# Shaping a minibinder against a Cohaesibacter protein

The target is a Cohaesibacter protein annotated as a Tat (twin-arginine translocation) pathway signal sequence, and the chain shown may be one domain of it.

Target sequence: MTTMKDYLKKLCFASLFTLAVADASANGTLGIELNNAVNHDSVCRLSFQIHNGLDHPLEAIGLEVVLLDKEGLATDFLMLRAGNMPKGKRRIRQFNLPDVNCNTLGEVLINDISECAAGDLDANGCLAALVPSSRIDIKLGL

Its site consists mostly of strands. The stretch from Asp76 to Arg81 offers backbone hydrogen bonds and a hydrophobic middle of Phe77, Leu78, Met79 and Leu80, with Arg93 to Pro98 nearby.

Starting binder, 64 residues: MSETKKYRIMLFEAQDDSGKPLGSIDVEIPVDADLFKEMAKAKEELQKALGIDADMVVLKALEQ

The two are predicted to dock like this:
């Protein structure tokens, strides 16, 4: 008696989980983290962590990056590329910005994706999987 | 007022994945240009000249 009703509850729960599984398993994530910003002499050194949380190797990701000051004015332009990242791989990418004081930076903007090669993902798939974050007071946004 | 097309001299520098300079070129860029398109062209020129595939490119203004 109770086992039949428990079975029916399990079936209803399985239906709800089927919807969630279809939604949750689409792409995985591609993490881009502003990890650090350090002044050294007259240079601002920016560190980004790239994390391949996708279900495929990341053969290439290309990002157009803009530095915004605390008033929102664009001051510097970067192109960041990373590749040859197996599933689950994390990697640090660093820029040295001569004659930049890190304290003037308000936000780092990912302006566009210039390249994405990861399994069968197209440009929209890479953008949808991109998860920006920051460990420091400078924001990393889209 | 500014009918004459103005240009900026800008430094395009390729760096390795830890920020070490690999090489650079100076380019004239119209002040109203799409900077990322100009950066992509400069990157290809640097890569041909240096025989490398540069992962990191920094645009630095050399203001006049």
């Amino acid at each position: 008696m109770t086992t039949m009703k428990d079975y029916l509850k399990k079936l209803c729960f399985a239906s709800l989980f089927t919807l969630a599984v279809a939604d949750a398993s689409a792409n995985g994530t591609l993490g881009i983290e502003l990890n650090n910003a350090v002044n050294h002499d007259s240079v601002c050194r920016l560190s980004f962590q790239i994390h391949n949380g996708l279900d495929h190797p990341l053969e290439a990701i290309g990002l157009e990056v803009v530095l915004l000051d605390k008033e929102g004015l664009a001051t510097d332009f970067l192109m960041l590329r990373a590749g040859n990242m197996p599933k689950g791989k994390r990697r640090i990418r660093q820029f040295n910005l001569p004659d930049v004081n890190c304290n003037t930076l308000g936000e780092v903007l990912i302006n566009d994706i210039s390249e994405c090669a990861a399994g069968d993902l197209d440009a929209n798939g890479c953008l949808a999987a991109l998860v920006p974050s920051s460990r420091i007071d400078i924001k990393l946004g889209l | 007022m500014s009918e004459t097309k103005k240009y900026r001299i800008m430094l395009f520098e390729a760096q390795d994945d830890s920020g070490k300079p690999l090489g650079s070129i100076d380019v004239e860029i119209p002040v109203d240009a799409d900077l990322f398109k100009e950066m992509a062209k400069a990157k290809e020129e640097l890569q041909k000249a240096l025989g490398i595939d540069a992962d990191m490119v920094v645009l630095k203004a050399l203001e006049q």

The binder meets this site with its third strand, its first helix and two loops. All structures and binding outcomes here are computational estimates, and none has been measured. Each trial is compared with the working design, the best so far, which changes only when mutations are kept.

## The pairing strand and its neighbors

Trial 1. Does mutating leucine 59 to lysine compromise recognition of the target?

Prediction: Yes, recognition is compromised. The binder's Leu59 pairs its backbone with target Phe77 and rests against that ring. With lysine, no reliable bound arrangement emerges, perhaps because a charged tip suits this hydrophobic spot poorly.

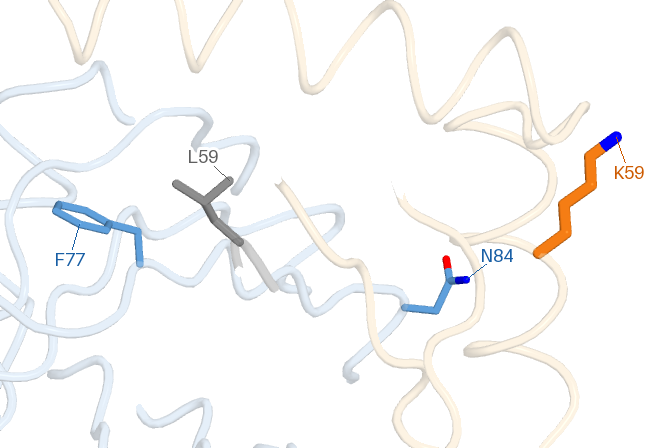
Leucine 59 to lysine, laid onto the earlier pose near target Phe77 and Asn84, with the old side chain gray, the new one orange and target residues blue. Each close-up shows one of several predicted models, with close polar atoms joined by dashes; the text follows the consensus of the predictions, so the two can differ.

Trial 2. Would you expect methionine 56 to arginine to help this binder engage the target?

Prediction: No, it should hinder engagement. From a binder loop, Met56 nestles against target Leu80, Arg93 and Phe95. The variant has no dependable placement, plausibly because arginine brings positive charge into a greasy patch already bordered by an arginine.

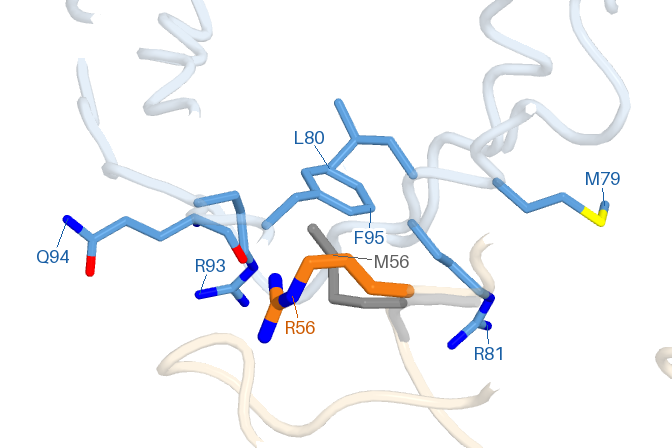
Methionine 56 to arginine, with target Leu80, Arg93, Phe95 and their neighbors.

Trial 3. Is phenylalanine 36 to lysine, together with aspartate 55 to lysine, a downgrade from the working design?

Prediction: Yes, a large downgrade, with no convincing complex. The binder's Phe36 reaches from the helix to target Glu64, Val65, Val66, Phe77, Met79 and Asn111, while its Asp55 forms salt bridges with target Arg81 and Arg93. Either the lost ring or the reversed charge could be responsible.

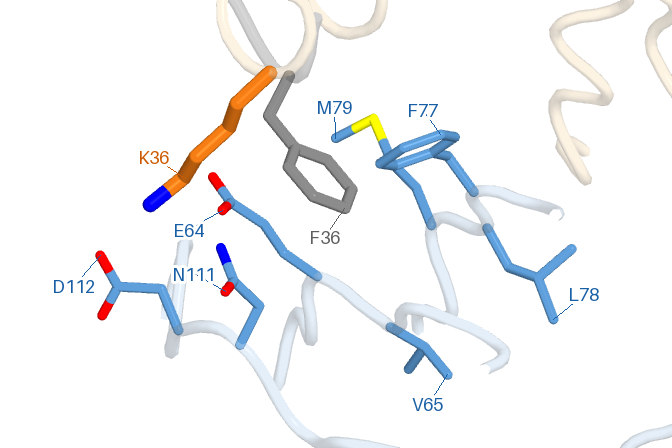
Phenylalanine 36 to lysine, laid onto the earlier pose near target Glu64, Phe77, Met79 and Asn111.

Trial 4. Are lysine 60 to arginine and glutamine 64 to asparagine likely to make the binder stickier toward the target?

Prediction: Yes, likely stickier, and both are kept. On the binder's third strand, Arg60 retains lysine's salt bridge to target Asp76 and hydrogen bond to the Pro98 backbone, and adds contact with Leu78. Binder position 64 makes no lasting contact in either form. Arginine's broad tip is therefore a plausible cause, but it is not tested alone, and the binder also shifts, pairing its Val57 with target Arg81.

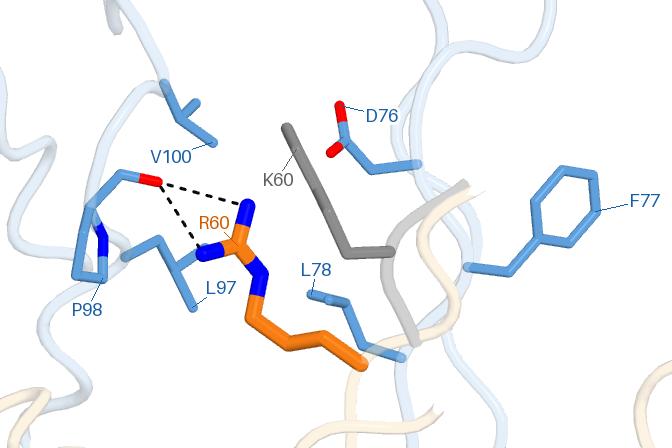
Lysine 60 to arginine, with the old binder laid onto the new pose near target Asp76, Leu78 and Pro98.

## The helix face

Trial 5. Do phenylalanine 36 to histidine and alanine 61 to methionine compromise recognition?

Prediction: Yes, severely, and no credible pose remains. Histidine keeps a ring at binder position 36, but a smaller, more polar one that may cover target Val66, Phe77 and Met79 poorly. Methionine adds bulk where the binder's Ala61 pairs with the target Phe77 backbone, so either mutation may contribute.

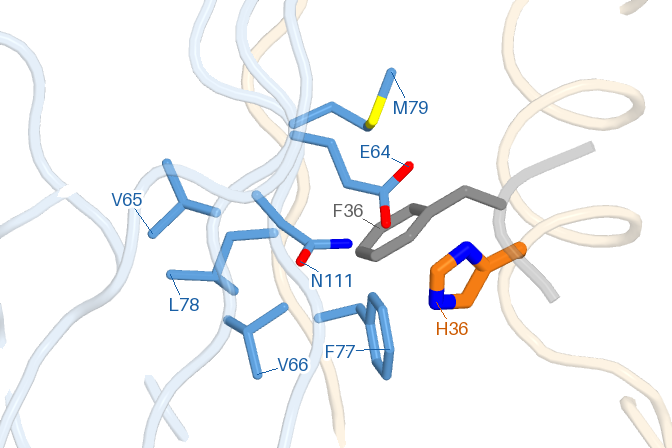
Phenylalanine 36 to histidine, with target Val66, Phe77, Met79 and surrounding residues.

Trial 6. Would you expect leucine 35 to glycine to help engagement?

Prediction: No, it should greatly hinder engagement. The binder's Leu35 leans on target Phe77, and the glycine variant finds no reliable pose. Glycine removes that side chain and may also loosen the helix carrying the neighboring Phe36.

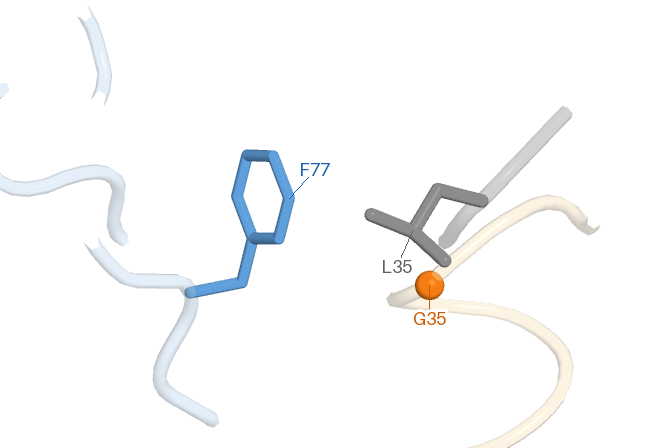
Leucine 35 to glycine, beside target Phe77.

Trial 7. Should leucine 35 to methionine with methionine 39 to phenylalanine be considered a downgrade?

Prediction: Yes, a large one. Both helix positions keep their target partners: Phe77 for position 35, and Phe77, Leu78 and Met79 for position 39. However, the binder's Phe36 loses target Met79, and its Ser18 loses a hydrogen bond to target Asn96. Crowding is possible, though these small changes hardly explain so steep a fall.

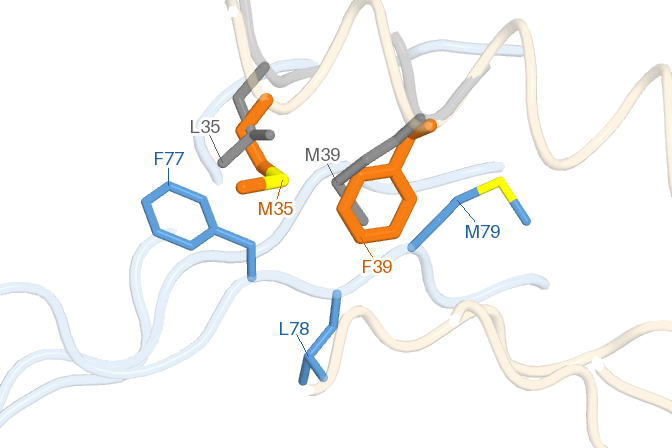
Methionine 39 to phenylalanine and leucine 35 to methionine, with target Phe77, Leu78 and Met79.

Trial 8. Are leucine 35 to proline and valine 57 to tyrosine likely to make the binder stickier?

Prediction: Yes, likely much stickier, and both join the working design. The binder's Pro35 still touches target Phe77. Its Val57 pairs with target Arg81 and touches Phe95, whereas Tyr57 pairs with Met79 as the binder shifts. Binder Phe12 now meets target Pro98, and binder Ala14 touches Phe95 and pairs with Asn96. This new seating may explain the gain, which cannot be assigned to either mutation alone.

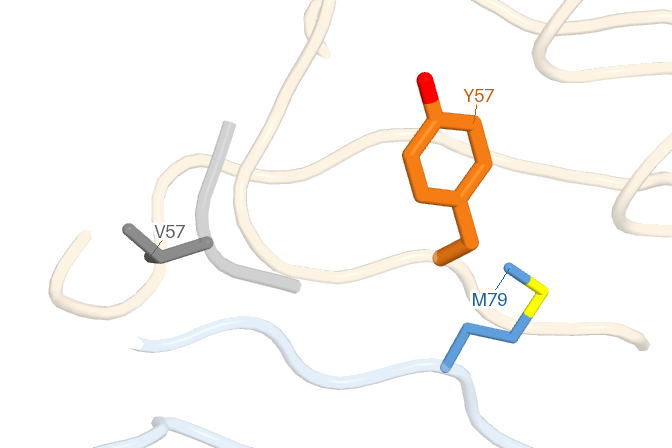
Valine 57 to tyrosine, with the old binder laid onto the new pose beside target Met79.

## The loops and the central patch

Trial 9. Do alanine 14 to lysine and alanine 40 to glycine compromise recognition?

Prediction: Yes, recognition suffers. The binder's Ala14 fits against target Phe95 and pairs with Asn96, but Lys14 only grazes Arg93, and the adjacent Gln15 loses its hold too. Binder position 40 brushes target Met79 either way. A long side chain may displace the loop, although glycine could also weaken the helix.

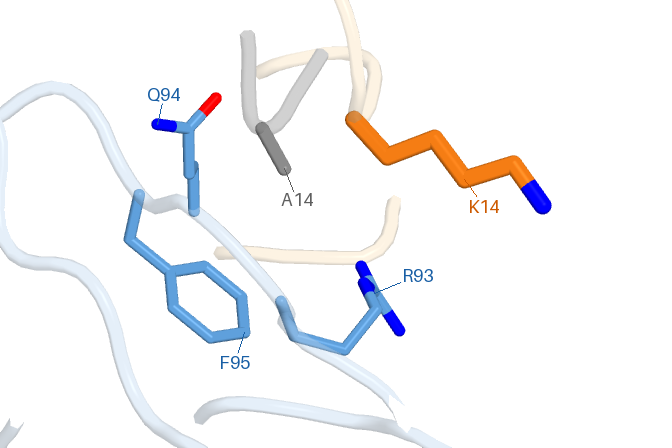
Alanine 14 to lysine, with target Arg93, Gln94 and Phe95.

Trial 10. Would you expect phenylalanine 36 to glutamate and methionine 56 to lysine to help engagement?

Prediction: No, they should hinder it badly, leaving no trustworthy pose. The binder's Phe36 covers the patch around target Phe77, and its Met56 touches Leu80, Phe95 and Asn96. Both largely hydrophobic contacts receive a charge, and glutamate might also repel target Glu64.

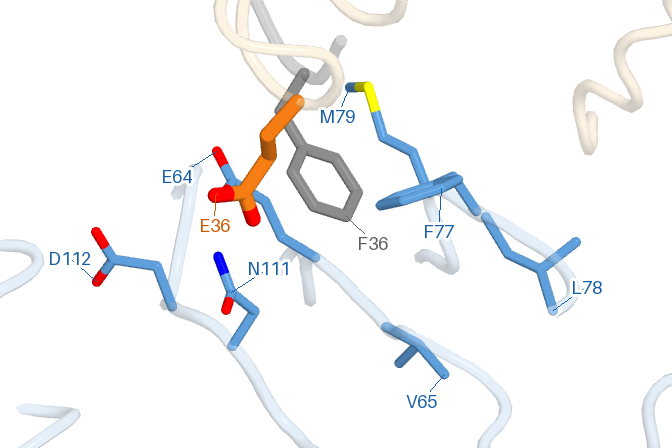
Phenylalanine 36 to glutamate, laid onto the earlier pose near target Glu64, Phe77 and Met79.

Trial 11. Is the variant with phenylalanine 36 to valine and aspartate 55 to valine a downgrade?

Prediction: Yes, a large downgrade. Of the ring's target partners, the binder's Val36 reaches only Glu64 and Phe77. Its Val55 keeps the backbone pairing with target Arg81 but gives up the salt bridge, and its Ala14 loses Phe95 and Asn96. Hydrophobic character alone apparently cannot replace the combination of reach and charge.

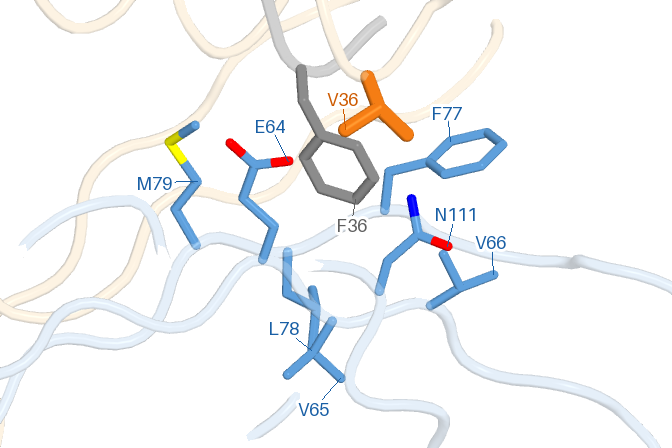
Phenylalanine 36 to valine, with target Glu64, Val66, Phe77, Met79 and their neighbors.

Trial 12. Are aspartate 16 to glutamate and leucine 59 to glutamate likely to make the binder stickier?

Prediction: No, likely far less sticky. The binder's Asp16 has a backbone hydrogen bond with target Asn96, which Glu16 merely skims. The binder moves, position 59 trades target Phe77 for Met79, and Ala14 loses its contacts. As in trial 1, a charge at 59 may be unwelcome, though the loop mutation could share responsibility.

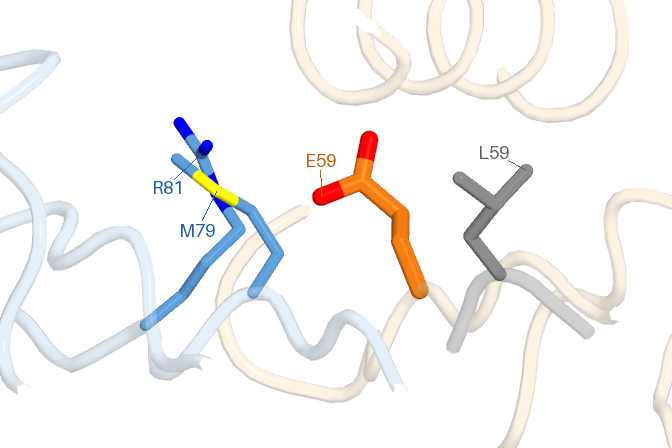
Leucine 59 to glutamate, with the old binder laid onto the new pose near target Met79 and Arg81.

Trial 13. Do phenylalanine 36 to glycine and alanine 54 to isoleucine compromise recognition?

Prediction: Yes, recognition is compromised. The binder's Gly36 makes only glancing contact with target Glu64, Phe77 and Met79, while position 54 stays at the fringe of target Arg81. The pose shifts, moving binder Met56 from target Leu80 toward Ala82. Losing the ring probably hurts, but the contacts do not explain why this pair fares less badly than the others that replace it.

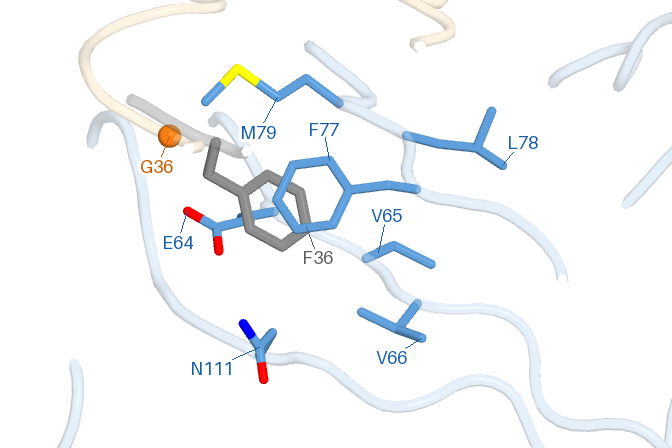
Phenylalanine 36 to glycine, with target Glu64, Phe77, Met79 and nearby residues.

## The rim and the strand ends

Trial 14. Would you expect leucine 22 to valine to help engagement?

Prediction: No, it should hinder engagement. Neither residue, on the binder's second strand, keeps contact with the target. Yet binder Ala14 and Gln15 lose their hydrogen bonds to target Asn96, suggesting that Leu22 supports their loop indirectly.

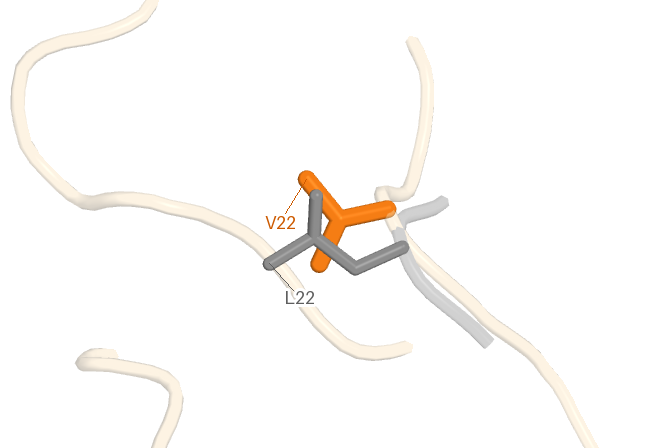
Leucine 22 to valine, with no target residue close enough to be drawn.

Trial 15. Should glutamine 15 to glutamate with alanine 40 to proline count as a downgrade?

Prediction: Yes, a downgrade. The binder's Glu15 keeps the hydrogen bond to target Asn96 but no longer lies against Gln94. Its Pro40 loses alanine's faint contact with target Met79 and may distort the helix. A new salt bridge from binder Asp17 to target Arg45 apparently does not compensate.

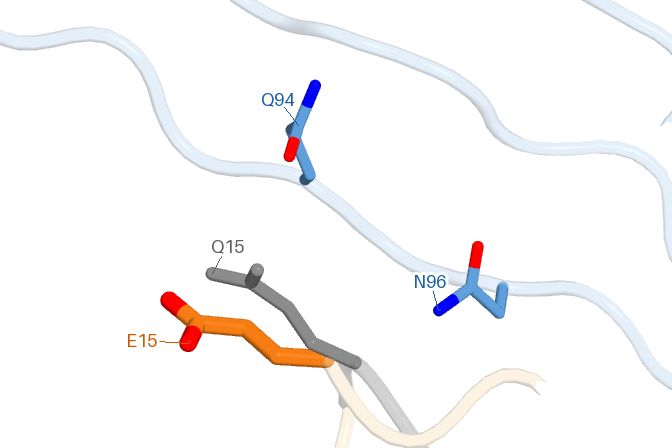
Glutamine 15 to glutamate, with target Gln94 and Asn96.

Trial 16. Are valine 58 to glutamate and arginine 60 to glutamate likely to make the binder stickier?

Prediction: No, likely far less sticky, with no dependable complex. The binder's Val58 sits against target Leu78 and Pro98, and its Arg60 bridges to Asp76 and Asp99. The pair would place one acid against hydrophobic residues and another beside two acids, and either could be damaging.

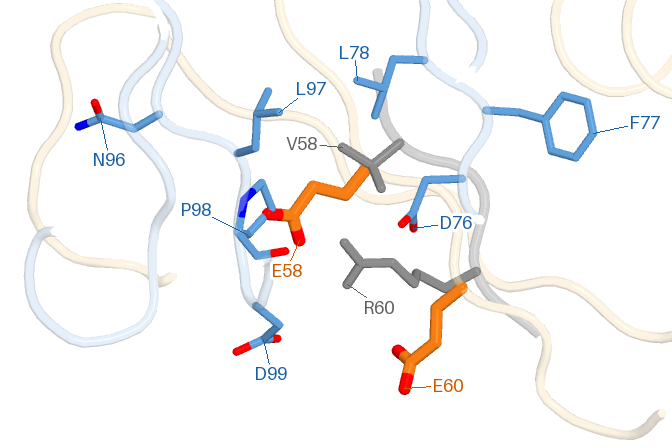
Valine 58 to glutamate and arginine 60 to glutamate, laid onto the earlier pose near target Asp76, Leu78, Pro98 and Asp99.

Trial 17. Does alanine 54 to leucine compromise recognition?

Prediction: No, recognition improves, and the mutation is kept. Like alanine, the binder's Leu54 only brushes target Arg81. The pose shifts, however: binder Met56 gains target Ala82 and Arg93, and binder Asp55 exchanges its backbone pairing with Arg81 for a different hydrogen bond to that residue. The benefit seems indirect, perhaps arising from how the loop sits.

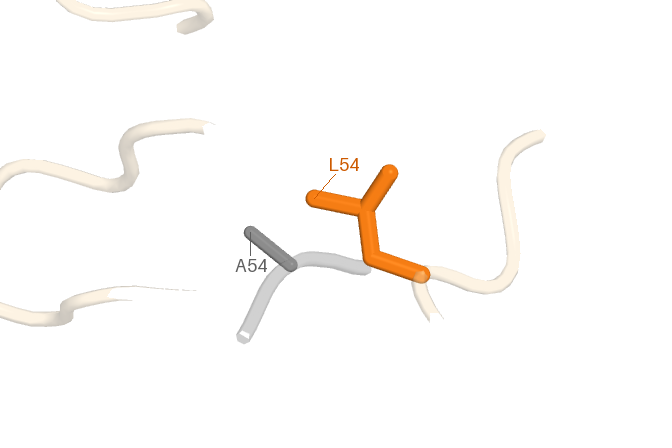
Alanine 54 to leucine, with no target residue near enough to be drawn.

Trial 18. Would you expect phenylalanine 12 to leucine and leucine 54 to histidine to help engagement?

Prediction: No, they should hinder it. On the binder's first strand, Leu12 still touches target Pro98, and in the loop His54 even gains a backbone hydrogen bond with target Arg81. The contacts do not account for the decline, though an aromatic ring may suit proline better than leucine does.

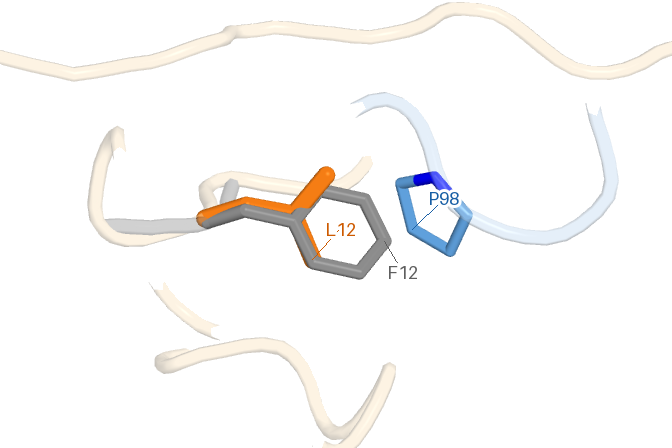
Phenylalanine 12 to leucine, beside target Pro98.

## What the target wants

The best design comes from trial 17 and carries Pro35, Leu54, Tyr57, Arg60 and Asn64. It is predicted to bind far better than the start, with a confidently modelled interface.

Final sequence: MSETKKYRIMLFEAQDDSGKPLGSIDVEIPVDADPFKEMAKAKEELQKALGIDLDMYVLRALEN

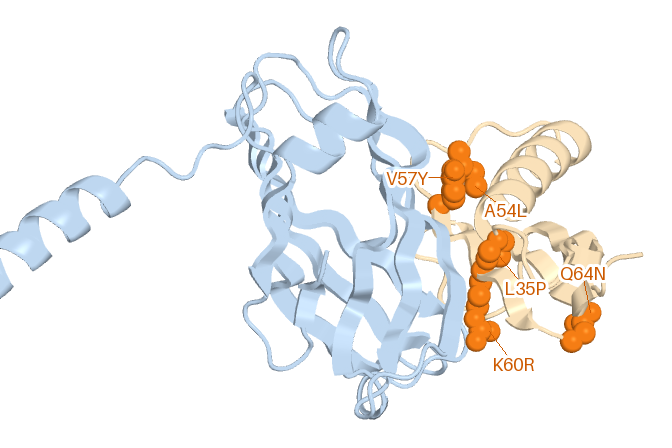
The final complex, with the target pale blue, the binder pale orange and side chains that differ from the start as orange spheres.

The predictions favor a binder strand that pairs along the target's edge, here with Tyr57, Leu59 and Ala61 facing target Arg81, Met79 and Phe77. They favor hydrophobic side chains at binder positions 56, 58 and 59, and a helix that covers target Phe77 with Pro35, Phe36 and Met39. Every variant lacking Phe36 fares worse, although each carries a second mutation.

Favored charges sit at the ends: binder Asp55 for target Arg81, and binder Arg60 for target Asp76. A small Ala14 and a neutral Gln15 appear to suit the stretch from target Gln94 to Asn96, with binder Phe12 against Pro98. Leucine is favored at binder positions 22 and 54, despite little or no direct contact.

The predictions argue against charges in the hydrophobic center, reversed charges at its ends, and glycine or mid-helix proline in the contacting helix.